# Refining a minibinder against integration host factor subunit alpha

The target is integration host factor subunit alpha from Xanthomonadaceae, part of a bacterial DNA-bending protein.

Target sequence: MNRKDLVELLAHELDLPKHKTTRLVAMLFEAIVAQLGKGREVNISGFGVFGSEPVTIHAASTRRLAPSLQSTHTIRRPTFRPSDGLTRKLSK

Starting design: SDDELALGIYWKLKRKGGKKLKKALKRLADAIDRLDDEDDDPDGPDADATAAVKAAAEDVIRVLSDD

Structure prediction before any mutation:
Amino acid sequence: MNRKDLVELLAHELDLPKHKTTRLVAMLFEAIVAQLGKGREVNISGFGVFGSEPVTIHAASTRRLAPSLQSTHTIRRPTFRPSDGLTRKLSK
Amino acid sequence: SDDELALGIYWKLKRKGGKKLKKALKRLADAIDRLDDEDDDPDGPDADATAAVKAAAEDVIRVLSDD
């Protein structure tokens, strides 16, 4: 299932025009991504947990040249951890 | 990824608790409609309409976590 499929399903379930449903899904997904960007988790009960983790990228550095300046930066990598119930369902 | 989110939302709608999620999504749709109406206003959308969309979206996220 992809985003387009979800839009079609929700347009039917909510009795909304497709273009309004597309906007709804976009805004919901943006809100979810914003939570992940803050380091928070988004749980879908019985399905799994969406999160993010910091990954520090380390450049080779010499302390002699600039000990107070770090050649590092952190990016956030998205994660997904399926629930035990979902994993069991997929493993059969 | 967007596909995993879409599948998770679909899965949650199909469960017994899907009515609660459907209602939260309806409230988000209503808030978006109000924001869109005010976006056509010469004064532009106000902060209350923008905040209402954000709050409704966060309520959907909360309902997704409920059993």
């Amino acid at each position: 299932m992809n985003r387009k499929d979800l839009v079609e399903l929700l347009a039917h379930e909510l009795d909304l025009p497709k273009h309004k449903t597309t906007r709804l899904v976009a805004m919901l997904f943006e809100a979810i991504v914003a939570q992940l960007g803050k380091g928070r988790e988004v749980n879908i009960s019985g399905f799994g947990v969406f999160g993010s983790e910091p990954v520090t990228i380390h450049a080779a550095s010499t302390r002699r040249l600039a000990p107070s300046l770090q050649s590092t930066h952190t990016i956030r990598r998205p994660t997904f951890r399926p629930s035990d119930g979902l994993t069991r369902k997929l493993s059969k | 990824s967007d596909d995993e989110l879409a599948l998770g939302i679909y899965w949650k709608l199909k469960r017994k608790g899907g009515k609660k999620l459907k209602k939260a999504l309806k409230r988000l749709a209503d808030a978006i409609d109000r924001l869109d109406d005010e976006d056509d206003d010469p004064d532009g959308p106000d902060a209350d309409a923008t905040a209402a969309v954000k709050a409704a979206a966060e309520d959907v996220i909360r309902v997704l976590s409920d059993d």

The binder has 67 residues and three helices. Helix 1 lies against the target's N-terminus and its aromatic residues F29, F47, F50 and F80. Helix 2 covers target L14, L24 and M27, with salt bridges to target K20 and R23. Helix 3 crosses target L28 and I32, then forms backbone hydrogen bonds with target N43 and S45.

Every structure and binding effect described here is computed, and however plausible, none has been measured. Each step makes replacements in the binder and compares the result with the parent sequence, the best design up to that point. Residues belong to the binder unless marked as the target's.

## Step 1: E to L at position 4, L to I at 5, W to L at 11, K to S at 12

The prediction puts this variant about level with the starting design, which remains the parent sequence. L4 adds target F47 to the aromatic rings E4 touched, and I5 keeps the contacts of L5. The smaller L11 loses target G46, while position 12 stays marginal. Gains and losses may be cancelling.

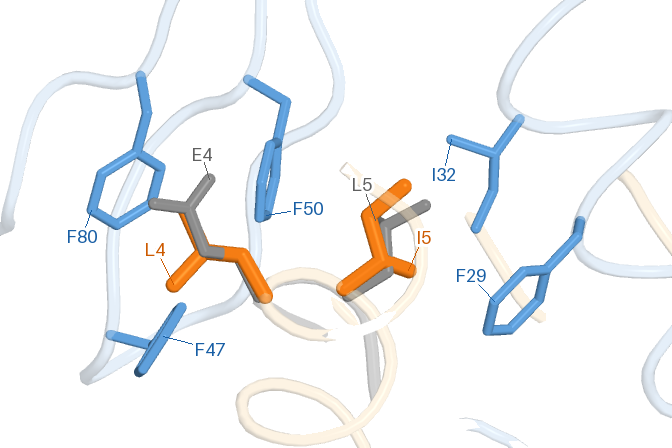
E to L at position 4 and L to I at 5 beside target F29, F47, F50 and F80, with old side chains gray, new ones orange and target residues blue. In every panel, a dashed line is a polar contact in that particular model; a bond that most other predictions lack is treated as absent in the text.

## Step 2: E to L at position 4

On its own, this replacement comes out ahead in the prediction and is carried forward. E4 held a charged side chain against target F50 and F80. Leucine keeps both and reaches target F47, probably suiting these rings because it can shed water cheaply. The other replacements in step 1 apparently offset this benefit as a group.

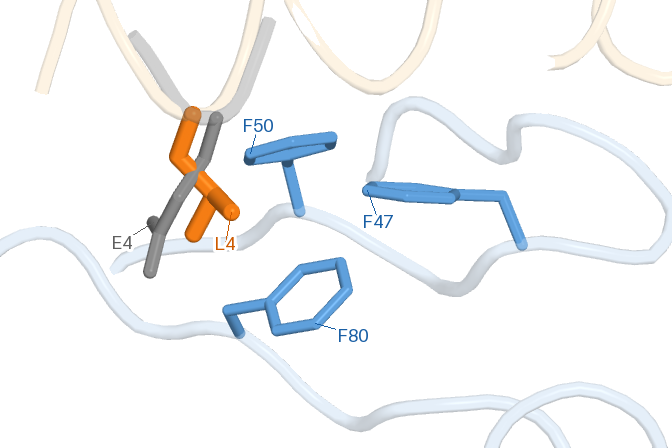
E to L at position 4, with target F47, F50 and F80.

## Step 3: A to S at position 6, Y to E at 10, A to E at 47, S to G at 65

This combination is expected to be a stronger binder and becomes the parent sequence. S6 adds target M1 to its contacts with target N2 and L6. E10 touches target M1 and L9 as tyrosine did, and E47 has no lasting contact. G65 gives up packing on target N43 but keeps the backbone hydrogen bond, which needs no side chain. No single replacement can take the credit.

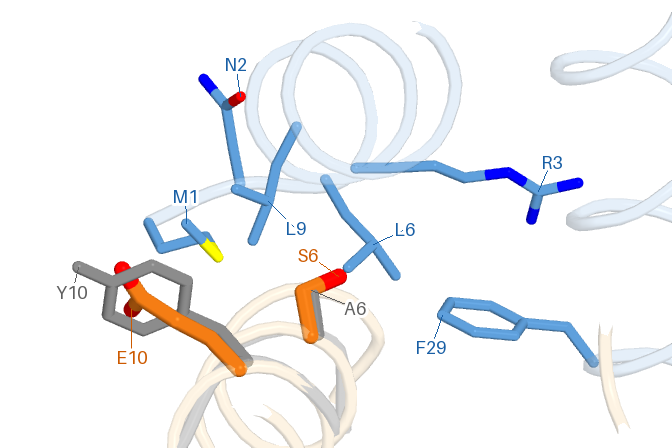
A to S at position 6 and Y to E at 10, with target M1, N2, L6 and L9.

## Step 4: S to P at position 6, L to Y at 7, R to L at 15, D to G at 36

The variant falls far behind in the prediction and is dropped. It has no reliable modelled placement, so only the old contacts offer clues. Proline may distort helix 1 where S6 meets the target's N-terminus, and glycine cannot reproduce the salt bridge from D36 to target R23.

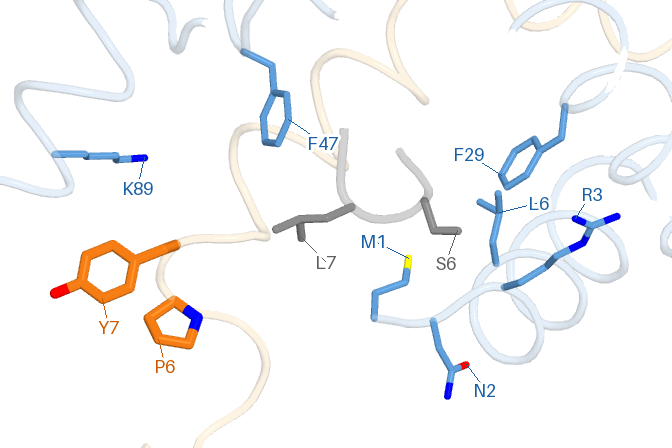
S to P at position 6 and L to Y at 7, overlaid on the parent's pose near target M1, N2, L6 and F47.

## Step 5: L to M at position 64

Predicted binding hardly moves, and L64 stays. Methionine packs against target I44 and preserves the backbone hydrogen bond to target S45, so either flexible, nonpolar side chain seems to serve.

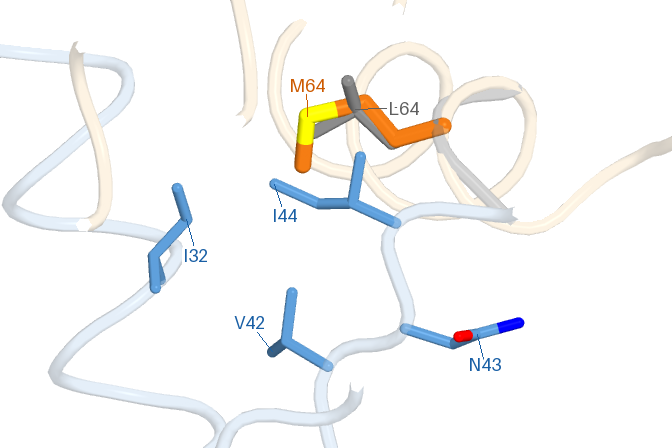
L to M at position 64, with target V42, N43 and I44.

## Step 6: D to G at position 2, L to R at 13, L to Y at 25, D to N at 33

A much weaker binder is expected, and the parent sequence stands. No trustworthy complex emerges. The replacements remove the acids that paired with target R3 and K20, and put more polar groups where leucines met target L9 and L14. Any of these could contribute.

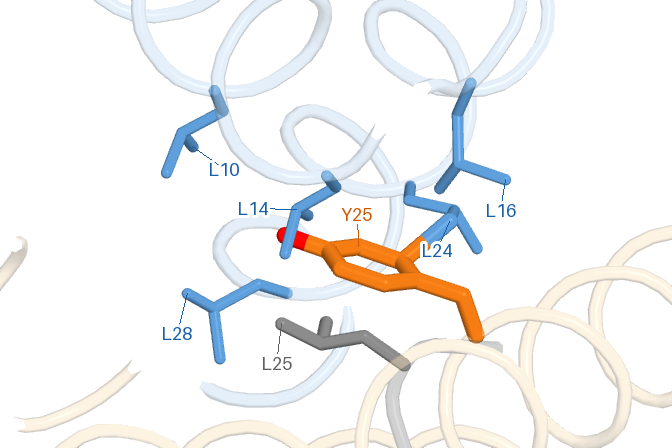
L to Y at position 25, with target L10, L14, L24 and L28.

## Step 7: W to I at position 11, D to L at 33, A to W at 57, I to R at 61

This set comes out far behind in the prediction, with its position on the target uncertain, and is discarded. In the parent sequence, W11 hydrogen-bonds to the backbone of target G46 and packs against target F47, L86 and K89. Isoleucine lacks both that reach and a side-chain donor. The salt-bridging D33 also goes, while arginine and tryptophan may bring unwelcome charge and bulk near target A31 and I32.

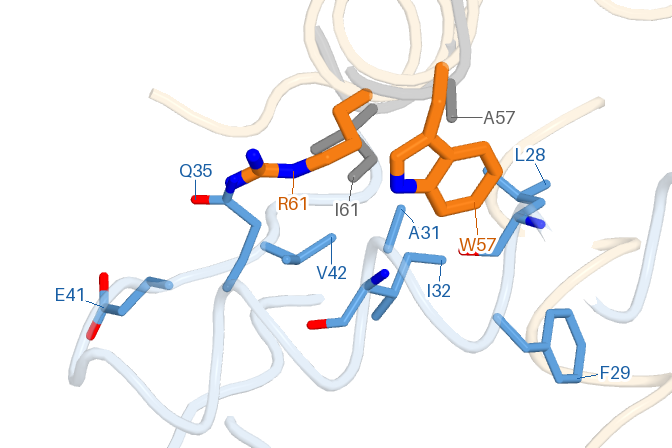
I to R at position 61 and A to W at 57, overlaid on the parent's pose near target L28, A31, I32 and V42.

## Step 8: G to K at position 8, L to F at 25, G to Q at 65, D to L at 67

The prediction is for a far weaker binder, so nothing is kept. F25 extends its packing beyond target L14 to target L10, L24 and L28. However, the hydrogen bonds from positions 65 and 67 to target N43 and S45 vanish, and K8 finds no steady partner. L4 also loses target F50 and F80, suggesting that helix 1 has shifted.

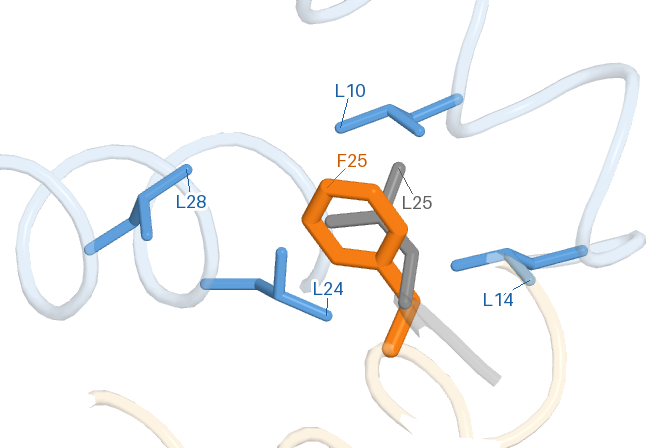
L to F at position 25, with target L10, L14, L24 and L28.

## Step 9: E to N at position 58

The two designs are roughly tied in the prediction, and E58 is retained. Asparagine hydrogen-bonds to target Q35, which glutamate only grazed. Such a bond may gain little over bonding to water.

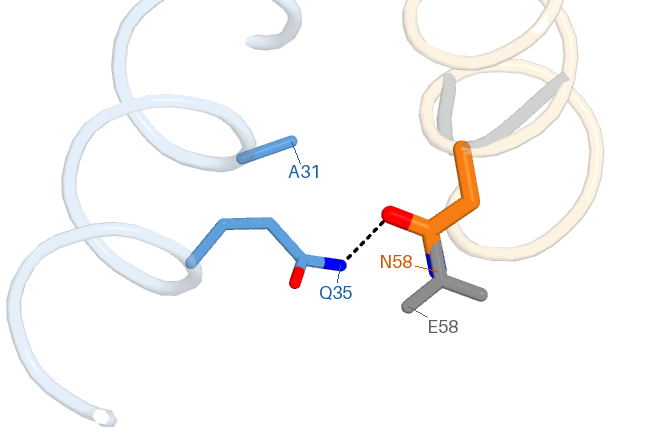
E to N at position 58, with target A31 and Q35.

## Step 10: E to M at position 10, L to D at 35, I to V at 61, G to Y at 65

This variant is expected to be a weaker binder and is set aside. M10 adds target D5 and L6, D35 forms a salt bridge with target R23, and Y65 packs on target N43. The shorter V61 keeps target V42 but loses target A31 and I32. That thinner hydrophobic packing may outweigh the additions, though it is not tested alone.

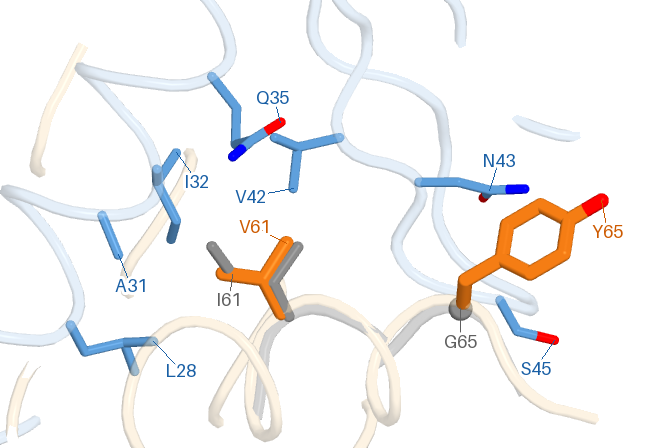
I to V at position 61 and G to Y at 65, with target A31, I32, V42 and N43.

## Step 11: L to I at position 4, L to N at 5, L to I at 13, K to L at 26

These replacements land far behind in the prediction and are not adopted. I4 and L26 preserve the earlier contacts, but I13 only brushes target L9. N5 loses target F29 and I32, plausibly because a polar amide suits that oily patch poorly. The hydrogen bonds from W11 and K22 to the target backbone also disappear.

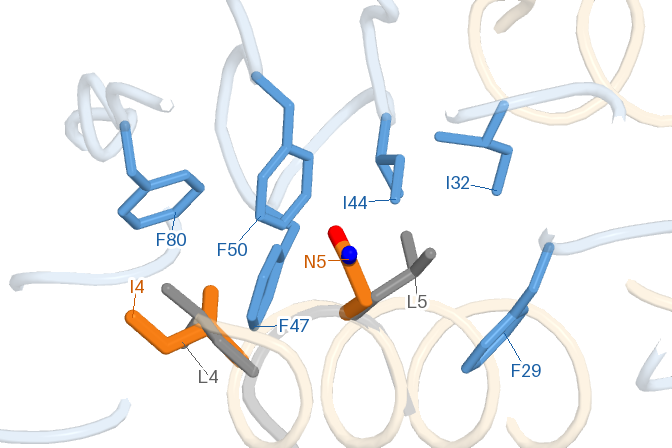
L to I at position 4 and L to N at 5, with target F29, I32, F47, F50 and F80.

## Step 12: K to R at position 14

No real change in binding is predicted, so the parent sequence stays. Lysine had no steady target contact, and arginine carries the same charge while merely skimming target L9.

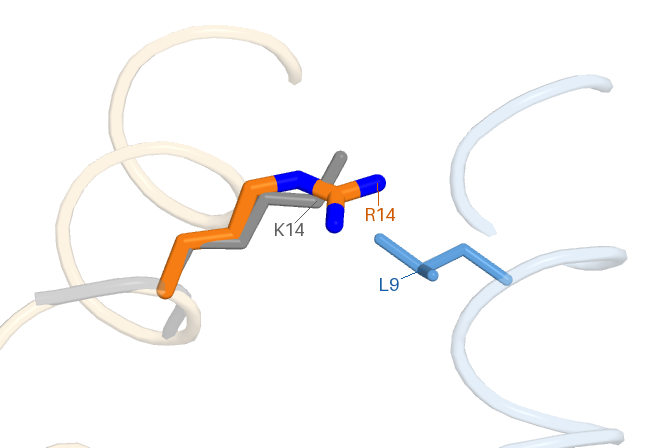
K to R at position 14, with target L9.

## Step 13: W to S at position 11, L to V at 13, E to L at 58, L to Y at 64

The result is expected to be a much weaker binder and goes no further. S11 loses every contact the tryptophan made. Y64 reaches target F47 but forfeits the backbone bond to target S45, and L4 and L5 lose part of their packing. New contacts from V13 to target L10 and E13, and from L58 to target A31 and Q35, apparently cannot compensate.

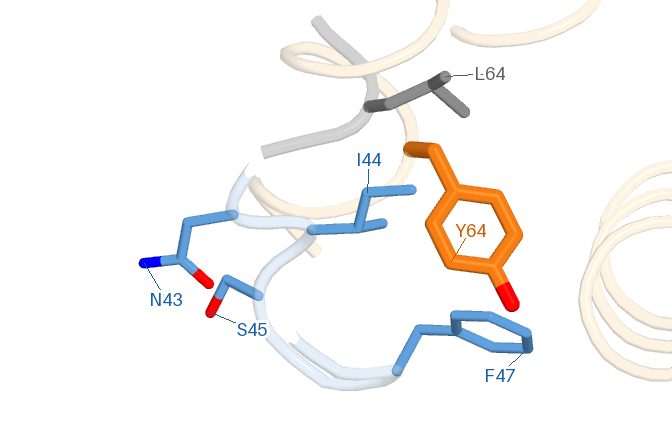
L to Y at position 64, with target I44, S45 and F47.

## Step 14: L to A at position 4, K to Q at 12, E to I at 58, D to K at 67

In the prediction this variant comes out behind, leaving the parent sequence in place. A4 touches target F50 but no longer target F47 or F80, which fits the value of leucine in step 2. K67 loses the hydrogen bond to target S45. Q12 gains one to that residue's backbone and I58 packs on target Q35, seemingly too little in return.

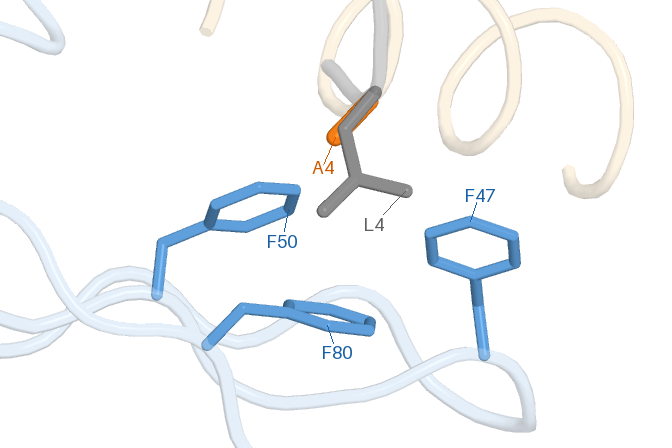
L to A at position 4, with target F47, F50 and F80.

## Step 15: D to E at position 39

Binding is expected to be about the same, and D39 remains. The longer glutamate forms a salt bridge with target R23, which aspartate did not reach. D36 already pairs with that arginine, so another acid may add little.

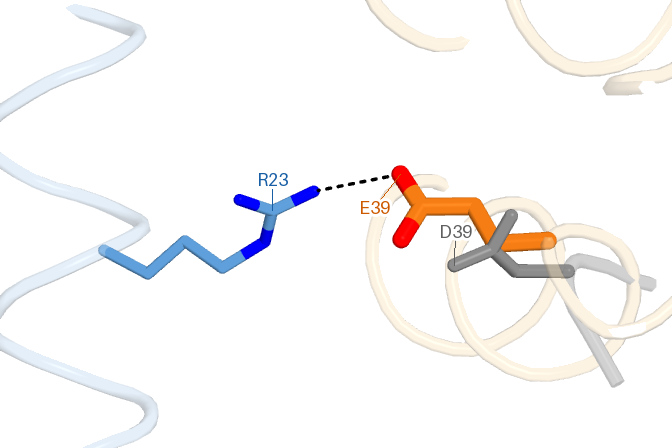
D to E at position 39, with target R23.

## Step 16: K to R at position 14, A to Y at 29, G to E at 44, T to R at 50

This variant comes out ahead in the prediction and takes over as the parent sequence. A29 was scarcely in contact, whereas Y29 packs against target L16 and K20. An aromatic ring can cover both a leucine and the nonpolar stem of a lysine. R14 made no clear difference alone, and E44 and R50 have no steady target contact. Y29 is thus the likeliest contributor, although effects on the binder's own fold cannot be excluded.

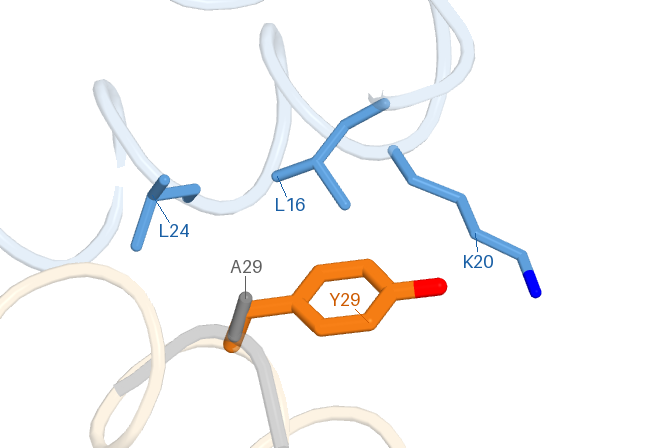
A to Y at position 29, with target L16, K20 and L24.

## Step 17: L to I at position 4, E to Q at 10, L to Y at 64, D to N at 66

A far weaker binder is predicted, and the replacements are dropped. I4 and Y64 keep their predecessors' contacts, Q10 adds target L6, and N66 loses only a glancing touch on target S45. The contacts do not explain so large a setback.

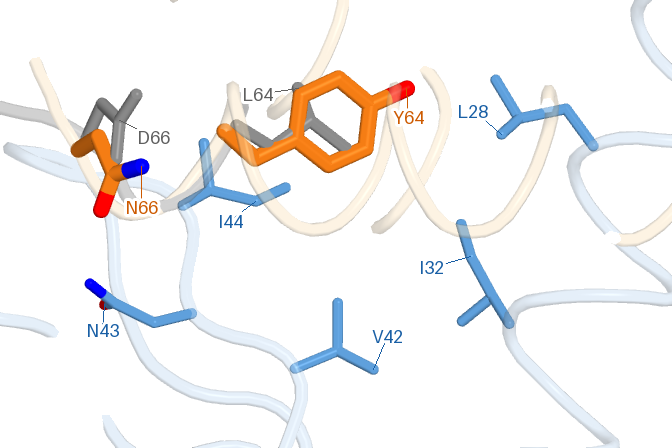
L to Y at position 64 and D to N at 66, with target V42, N43 and I44.

## Step 18: G to M at position 8

Methionine comes out behind in the prediction, so glycine stays. M8 packs against target I44, F47 and F50, where G8 made little contact. Meanwhile D2 and I9 lose target F29, and W11 loses its bond to target G46. The added bulk may wedge helix 1 out of place, as lysine may have done in step 8.

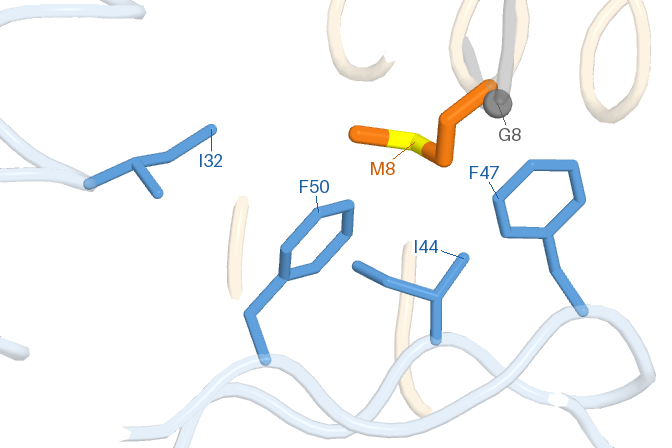
G to M at position 8, with target I44, F47 and F50.

## Step 19: D to N at position 3, W to T at 11, L to W at 28, L to D at 35

The variant is expected to be a weaker binder and is not carried forward. T11 retains only target F47 from the tryptophan's contacts. W28 spreads from target L24 onto target M27 and L28, but nearby I32 loses target R23 and L24, perhaps through crowding. N3 still touches target N2, and D35 finds no steady partner.

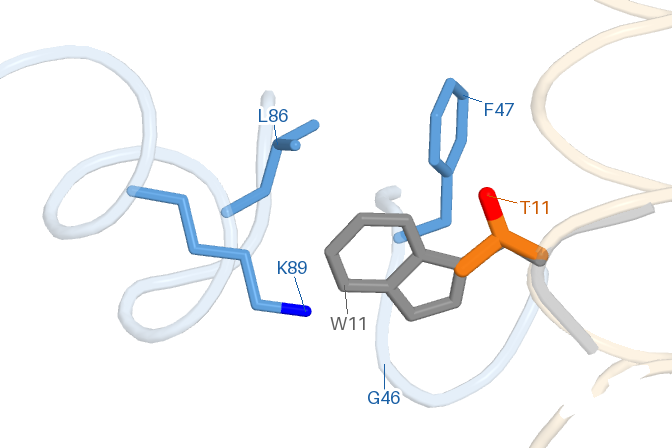
W to T at position 11, with target G46, F47, L86 and K89.

## What this target wants from a binder

The best design overall is the one from step 16, which also carries the replacements from steps 2 and 3. It comes out far ahead of the start in the prediction, with a confidently modelled interface.

Final design: SDDLLSLGIEWKLRRKGGKKLKKALKRLYDAIDRLDDEDDDPDEPDEDARAAVKAAAEDVIRVLGDD

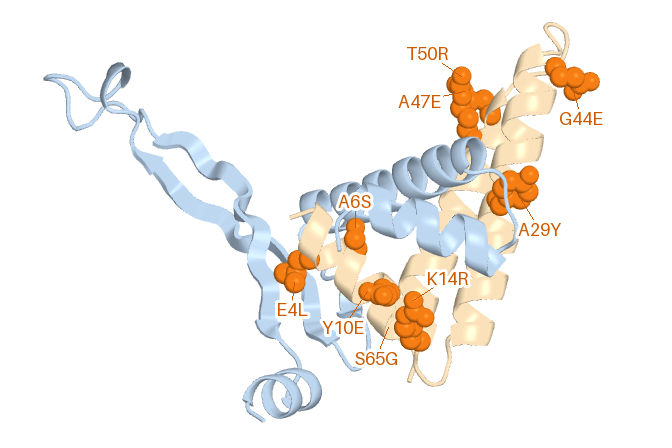
The final complex, with the target pale blue, the binder pale orange and side chains that differ from the start as orange spheres.

On helix 1, the predictions favor leucine at position 4 against target F47, F50 and F80, the only improvement isolated to one replacement. They also favor glycine at 8 and, less directly, a nonpolar residue at 5. No variant lacking W11 comes out ahead, though it is never replaced alone.

On helix 2, the favored design covers target L14, L24 and M27 with L25, L28 and I32, and rests Y29 on target L16 and K20. Acids at 33 and 36 pair with target K20 and R23, as D2 on helix 1 does with target R3.

On helix 3, the predictions favor isoleucine at 61 against target A31, I32 and V42, and leucine or methionine at 64 against target I44. Positions 64, 65 and 67 supply hydrogen bonds to target N43 and S45.

The predictions discourage bulk at position 8 and, on evidence from combined replacements, proline within helix 1, tyrosine at 64, and smaller or polar side chains at 4, 5 and 61. Extra polar contacts from positions 39 and 58 bring no clear predicted gain. What they favor is filling the target's hydrophobic patches without disturbing the contacts already in place.